Student: What surface does this nanobody cover on its target, the bacterial large ribosomal subunit protein bL21?

The target sequence is: MAKFAIIKTGGKQYIVTPGMKLKIEKITPPKEGGLINFGEILAVGDNEEAKIEFGKPFLNGRKVSAELVSEGRGKKVTITRFHSKTRYHKKKGHRQPFSEVLIKDIA

The starting nanobody is: QLQLVESGGGLVQAGGSMRLSCAASRNLDLIAMGWHRQAPGKQRELVAKILLGFTAYADSVKGRFTISRDNTKNTVYLQMNSLKVEDTAVYYCAALDLGRIEYYWGQGTQVTVSS

A model of the two together, with the target as the first chain:
């Protein structure tokens, strides 16, 4: 790959490249079809310039943009709660909300 | 909680080659690795760095030094070719854990290039 970034969003870190689709923690979509801009960038690498930059903790002056592609909920996970005082046993399905984004540019 | 163990330093004649190794105590996926050096009377300087197969070098070592890593051994290497007397320094392995934003340093290994 010619270029990558490591971004932090929703408390998680993701390795991204231009043209990549990925599922991330749900974000508020931009109005009027605008691009998503990720502000917390931990690292950027560029093979053509033989450059790699690390943030301290975040890089200034770099931008990662994306488009919102879809929204949904992740795989169902089962959690079990036990309340000894109520003799209550319940398995609860939980699906984490996500945003699917298409990475446009790492500048 | 990331330990770095350097090896491979020593004495070498100018024009020679040497490989330094740095073994890390855990997986390097979100760990940026690098080599720094400190010559007598000078400040510590970056020599090379690597993250996710991406590499970068100080101008003074481009074309002579190669950083690489072996993820199966959690080890980073610095291959030093065409060594010069001015490459004489203590070489330090360094790591930045990008997930935790924590910096780690090895104890250093002496490289001495004799003319």
């Amino acid at each position: 790959m010619a270029k990558f970034a490591i971004i932090k969003t929703g408390g998680k870190q993701y390795i991204v490249t231009p043209g990549m689709k990925l599922k991330i923690e749900k974000i508020t979509p931009p109005k009027e079809g605008g691009l998503i801009n990720f502000g917390e960038i931990l690292a950027v690498g560029d093979n053509e310039e033989a450059k790699i930059e690390f943030g301290k903790p975040f890089l200034n002056g770099r931008k990662v943009s994306a488009e919102l592609v879809s929204e949904g909920r992740g795989k169902k996970v089962t959690i079990t709660r036990f309340h000894s005082k109520t003799r209550y046993h319940k398995k609860k399905g939980h699906r984490q909300p996500f945003s699917e984004v298409l990475i446009k540019d790492i500048a | 909680q990331l330990q770095l163990v350097e090896s491979g330093g020593g004495l070498v004649q100018a024009g020679g080659s040497m490989r330094l190794s740095c073994a890390a105590s855990r997986n390097l996926d979100l760990i940026a690795m690098g080599w720094h050096r400190q010559a007598p009377g000078k400040q510590r300087e970056l020599v090379a760095k690597i993250l996710l197969g991406f590499t970068a070098y100080a101008d003074s070592v481009k074309g002579r030094f190669t950083i690489s890593r072996d993820n199966t051994k959690n080890t980073v290497y610095l291959q030093m070719n065409s060594l010069k007397v001015e490459d004489t320094a203590v070489y330090y392995c360094a790591a930045l854990d990008l997930g935790r934003i924590e910096y780690y340093w090895g104890q250093g290994t002496q490289v001495t290039v004799s003319s």

Tutor: It covers a largely hydrophobic patch of strands, including the target's Phe4, Ile6, Ile15, Ile52 and Phe54, and the adjoining loop from Gly55 to Pro57. Numbering is sequential along each chain, with no antibody scheme. Every structure and outcome here is computed rather than measured. Each variant is compared with the reference, the best design so far.

Student: Do leucine 51 to valine and glycine 99 to glutamate make a stronger binder or a weaker one?

Tutor: A weaker one, by prediction. In the reference, CDR2's Leu51 rests against the target's Phe4, Ile52 and Phe54, while CDR3's Gly99 grazes target Gln13. Valine may be too short for that cluster, but the variant has no reliable pose, and either replacement could be responsible.

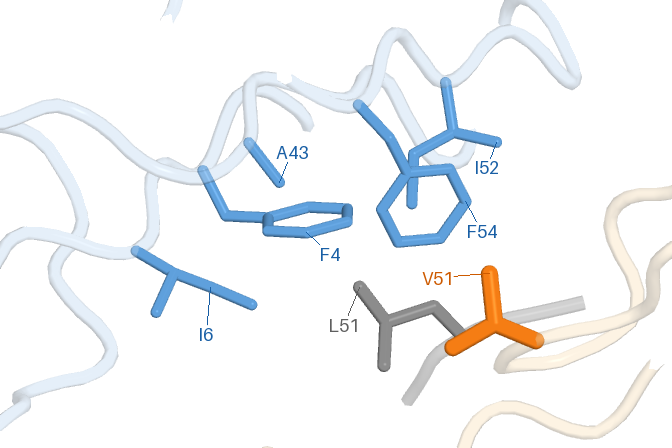
Binder leucine 51 (old side chain, gray) to valine (new, orange) is shown with target Phe4, Ile52 and Phe54 (blue). Each close-up shows one of several predicted models, with close polar atoms joined by dashes; the description keeps to bonds found in a majority of the models.

Student: Is binding gained or reduced with leucine 51 to tyrosine and phenylalanine 54 to tyrosine?

Tutor: Reduced, in the prediction. The binder's Phe54, also in CDR2, nestles among target residues including Met1, Phe4, Gly45, Asn47 and Ile52. Both replacements add bulk and a hydroxyl, which snug sites may not accommodate, though the new contacts are uncertain.

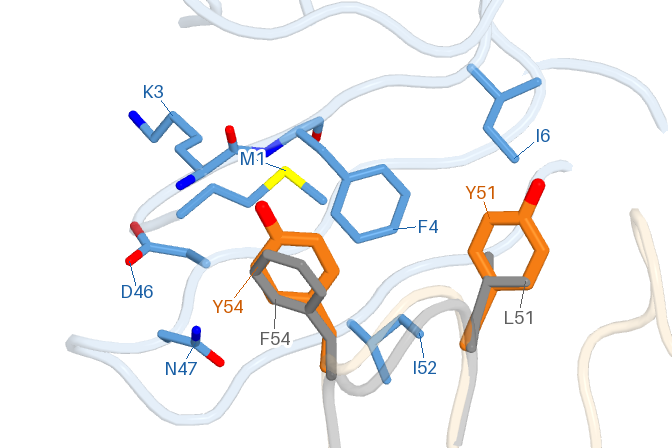
Binder leucine 51 and phenylalanine 54 to tyrosine are overlaid on the reference pose near target Phe4, Asn47 and Ile52.

Student: How would leucine 30 to tryptophan with isoleucine 101 to valine change the interaction?

Tutor: It is expected to weaken it. CDR1's Leu30 lies against target Gln13 and Ile15, and CDR3's Ile101 against target Pro57. Tryptophan might crowd the first site or valine loosen the second, but the variant cannot be placed well enough to tell.

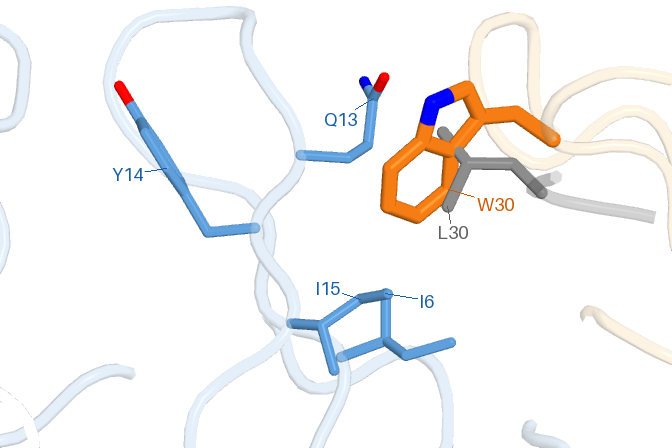
Binder leucine 30 to tryptophan is shown beside target Ile6, Gln13 and Ile15.

Student: Which describes lysine 49 to valine with glycine 99 to leucine: stronger or weaker?

Tutor: Weaker, as modelled. CDR2's Lys49 lies along target Ile52 and Phe54 and hydrogen-bonds to the backbone of that isoleucine. A valine side chain cannot make this bond. That is a plausible cost, although the pose is unresolved and the leucine may contribute.

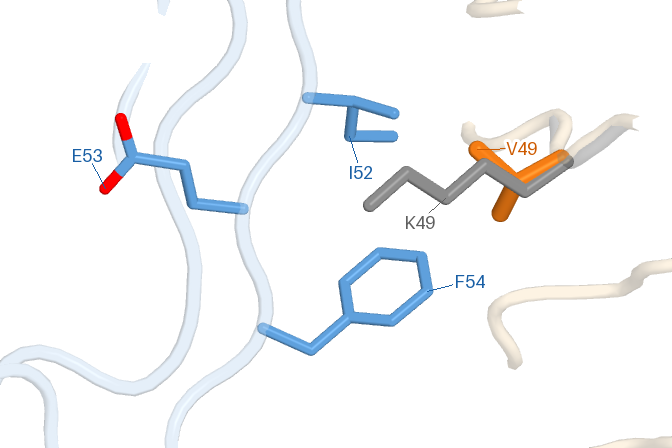
Binder lysine 49 to valine is overlaid on the reference pose beside target Ile52 and Phe54.

Student: Is binding gained or reduced with tyrosine 103 to leucine?

Tutor: Predicted binding is reduced. CDR3's Tyr103 only brushes target Lys56, yet with leucine there the nanobody has no dependable placement. So faint a contact doesn't explain the loss.

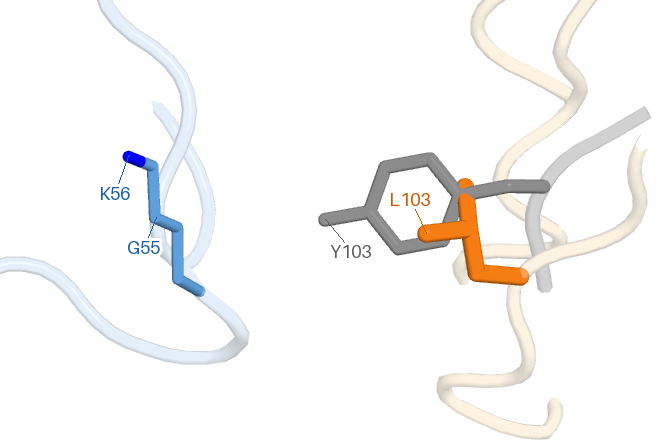
Binder tyrosine 103 to leucine is shown near target Gly55 and Lys56.

Student: How would lysine 49 to phenylalanine change the interaction?

Tutor: It would weaken it, according to the prediction, and leave the pose uncertain. This replacement stands alone, so the binder's position 49 itself matters. Like valine, phenylalanine offers hydrophobic surface but no donor for the backbone of target Ile52, which suggests the site suits a slender chain with a polar tip.

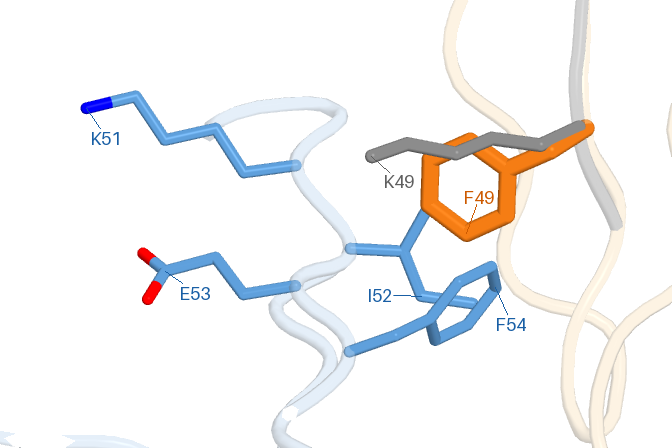
Binder lysine 49 to phenylalanine is overlaid on the reference pose near target Ile52, Glu53 and Phe54.

Student: Is the variant with leucine 52 to lysine and phenylalanine 54 to tyrosine stronger or weaker?

Tutor: It is computed to be weaker. CDR2's Leu52 sits on the target's Phe4, Ile6 and Ile15, where burying a charge would probably be costly. However, no trustworthy pose emerges, and the lysine's effect cannot be separated from the tyrosine's.

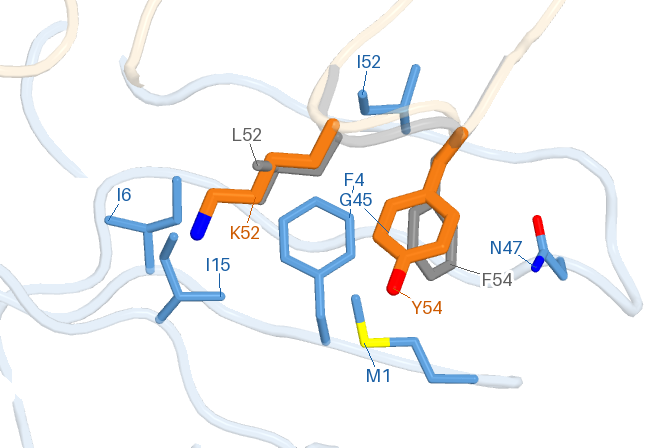
Binder leucine 52 to lysine and phenylalanine 54 to tyrosine are overlaid on the reference pose near target Phe4, Ile6 and Ile15.

Student: Do leucine 51 to tyrosine and glycine 99 to alanine gain binding or reduce it?

Tutor: They are predicted to reduce it. Tyrosine again replaces the leucine facing target Phe4, Ile52 and Phe54, and again the placement is unclear. Crowding is a reasonable suspicion, though alanine could also restrict the CDR3 backbone.

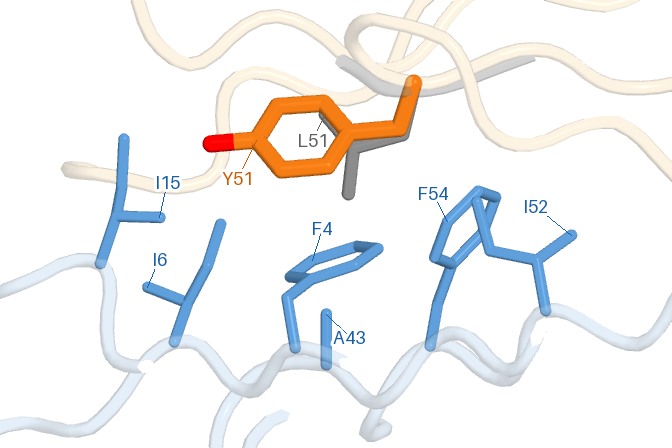
Binder leucine 51 to tyrosine is overlaid on the reference pose among target Phe4, Ile52 and Phe54.

Student: What would leucine 30 to glycine with alanine 56 to tyrosine do to the interaction?

Tutor: Weaken it, the prediction says. Glycine removes the side chain that meets target Gln13 and Ile15. CDR2's Ala56 skims target Ala50, Lys51 and Ile52, where a large ring might not fit. Without a settled pose, both explanations stay open.

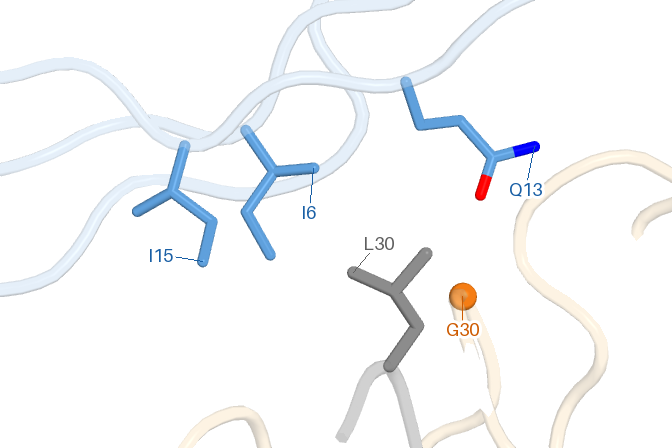
Binder leucine 30 to glycine is shown with target Ile6, Gln13 and Ile15.

Student: Does leucine 51 to isoleucine give a stronger binder or a weaker one?

Tutor: A weaker one is predicted, with no convincing pose. The two residues match in size and are both hydrophobic, but isoleucine branches closer to the backbone. Since the valine and tyrosine variants also lose, I infer that the target's Phe4, Ile52 and Phe54 select for shape.

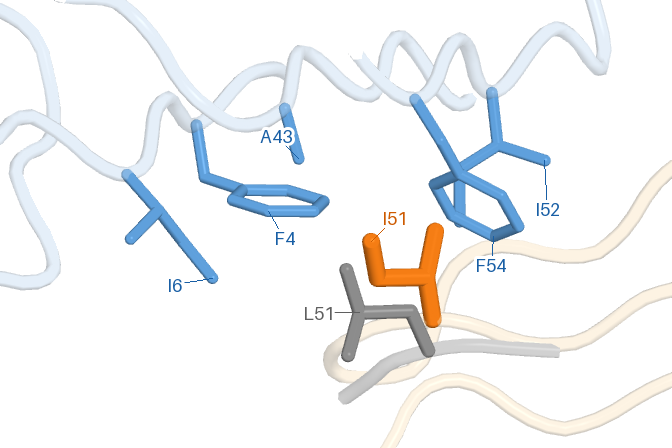
Binder leucine 51 to isoleucine is overlaid on the reference pose beside target Phe4, Ile52 and Phe54.

Student: Is binding gained or reduced with leucine 96 to lysine?

Tutor: Gained, by prediction, and this variant becomes the reference. CDR3's Leu96 leans on target Phe54. Lysine keeps that contact and adds a hydrogen bond to the backbone of target Gly55. Its long hydrocarbon stem can apparently do leucine's job while its tip reaches the target's loop.

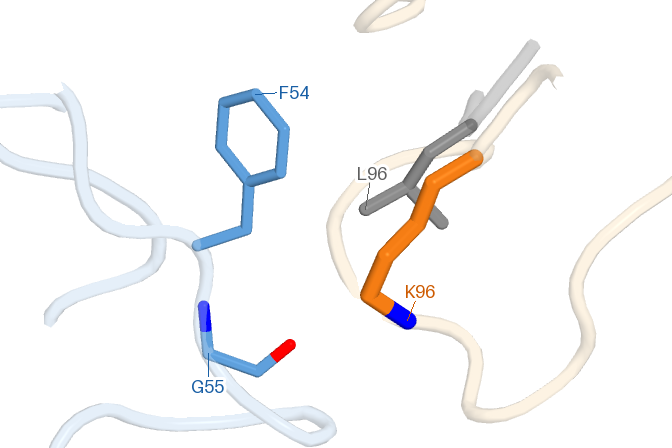
Binder leucine 96 to lysine is shown with target Phe54 and Gly55.

Student: How would arginine 100 to glutamine change the interaction?

Tutor: It likely wouldn't, as predicted binding is about the same. Either side chain at this CDR3 position only grazes target Pro57, so the charge seems to matter little. The reference keeps Arg100.

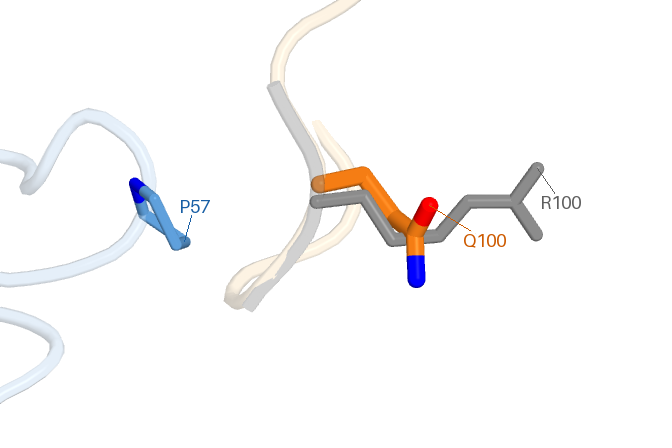
Binder arginine 100 to glutamine is shown near target Pro57.

Student: Is the lysine 96 to isoleucine variant stronger than the reference, or weaker?

Tutor: Weaker, as computed, so lysine stays. Isoleucine still meets target Phe54 but loses the bond to target Gly55. That echoes leucine at this position, and suggests that engaging both target residues is better than covering the ring alone.

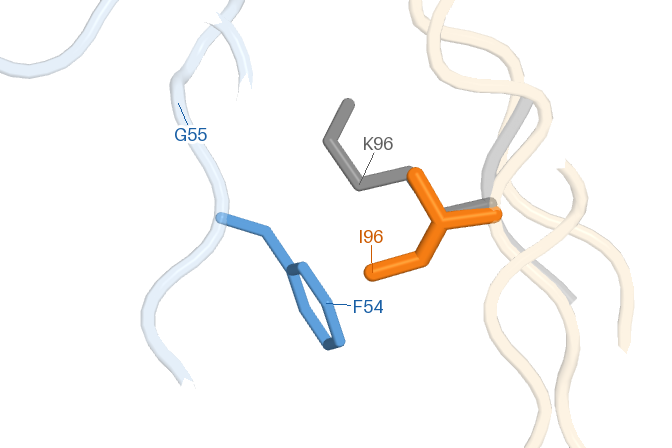
Binder lysine 96 to isoleucine is shown beside target Phe54 and Gly55.

Student: Is binding gained or reduced with glycine 99 to arginine and isoleucine 101 to serine?

Tutor: A gain is predicted, and both replacements enter the reference. The binder's Gly99 sits at the fringe of target Leu42 and Pro57 beforehand, whereas Arg99 extends to lie against target Gln13. Binder Ile101, by now only skirting target Lys56 and Pro57, gives way to a serine that settles onto the proline. Binder Leu30 also picks up target Ile6. Longer reach, a closer fit or both may help.

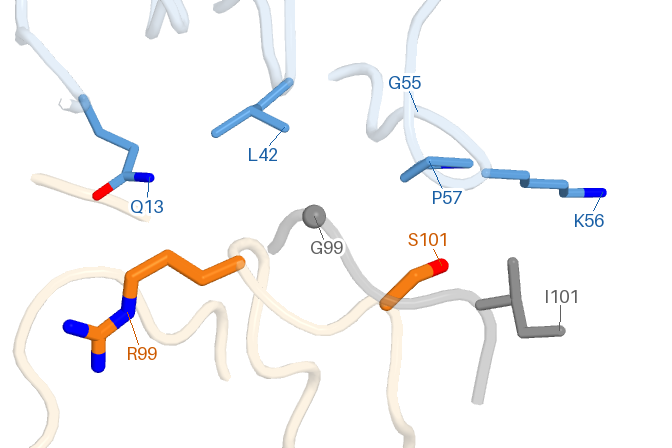
Binder glycine 99 to arginine and isoleucine 101 to serine are shown with target Gln13, Leu42 and Pro57.

Student: How would lysine 96 to tyrosine with serine 101 to aspartate change the interaction?

Tutor: It is expected to strengthen it, and both are carried forward. Binder Tyr96 lies across target Phe54 and Gly55, giving up lysine's hydrogen bond, while Asp101 keeps serine's contact with target Pro57. The binder's Leu98 shifts from target Phe54 to Leu42, and its Arg99 leaves target Gln13. A broad ring may be another way to engage the target's loop, and aspartate might suit the nearby target Lys56, though no salt bridge is modelled. Neither replacement can take the credit alone.

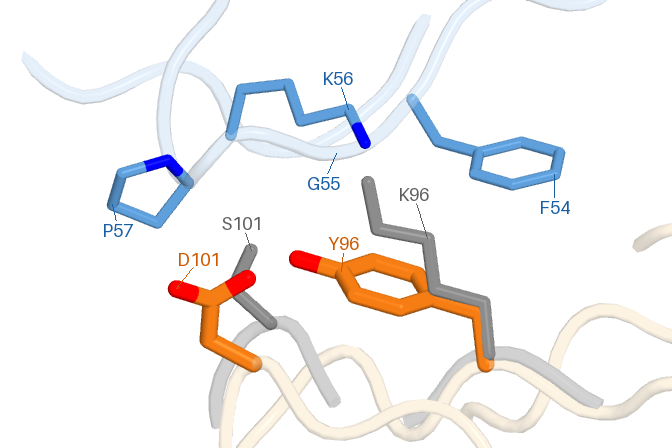
Binder lysine 96 to tyrosine and serine 101 to aspartate are shown with target Phe54, Gly55, Lys56 and Pro57.

Student: Do glycine 53 to glutamate and aspartate 101 to threonine make a stronger binder or a weaker one?

Tutor: A weaker one in the prediction, so the reference stands. CDR2's Gly53 has no consistent contact, and glutamate merely brushes target Met1 and Asn47. Binder Thr101 meets target Lys56 as well as Pro57. Elsewhere, binder Leu30 gains target Gln13 and binder Leu51 gains target Phe54, but binder Leu52 loses target Ile6. Binder Tyr96 trades its packing against target Gly55 for a backbone hydrogen bond. These mixed changes don't clearly explain the result. Losing glycine's flexibility or aspartate's charge might matter.

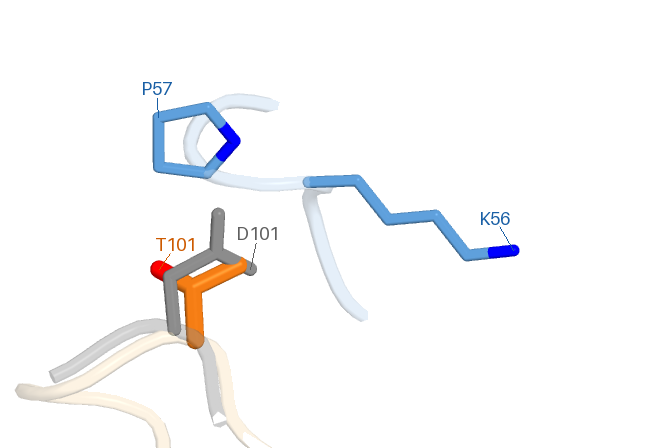
Binder aspartate 101 to threonine is shown beside target Lys56 and Pro57.

Student: Which design is best overall?

Tutor: The one that differs from the start by leucine 96 to tyrosine, glycine 99 to arginine and isoleucine 101 to aspartate. Its predicted binding is far better than the starting nanobody's, with moderate confidence in the interface.

Its sequence is: QLQLVESGGGLVQAGGSMRLSCAASRNLDLIAMGWHRQAPGKQRELVAKILLGFTAYADSVKGRFTISRDNTKNTVYLQMNSLKVEDTAVYYCAAYDLRRDEYYWGQGTQVTVSS

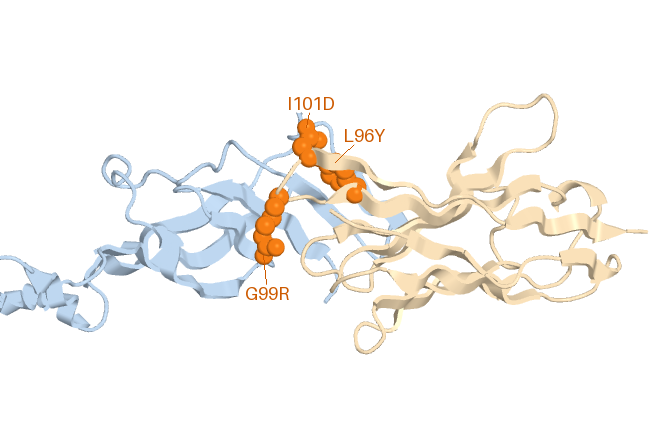
The final complex shows the target in pale blue and the binder in pale orange, with the binder's changed side chains, Tyr96, Arg99 and Asp101, as orange spheres.

Student: So what does this target want from a binder?

Tutor: The predictions favor a closely fitted hydrophobic CDR2, with the binder's Leu51, Leu52 and Phe54 gathered around target Phe4. Beside them, binder Leu30 covers target Ile15, little Ala32 meets target Phe54, and Lys49 supplies a hydrogen bond to the backbone of target Ile52.

In CDR3, they favor a side chain at position 96 that reaches both target Phe54 and Gly55, as lysine and tyrosine do. The best design also sets Leu98 against target Leu42 and a small polar residue, Asp101, against target Pro57. Support for the binder's Tyr96, Arg99 and Asp101 comes only from paired replacements.

The clearest things to avoid in the binder are phenylalanine at 49, isoleucine at 51 or 96, and leucine at 103, since each lowers predicted binding by itself. Paired replacements also argue, less firmly, against a charge at 52, tyrosine at 51 or 54, and a much larger or smaller residue at 30. On this surface, hydrophobicity alone appears insufficient: the predictions favor side chains with a matching shape and reach.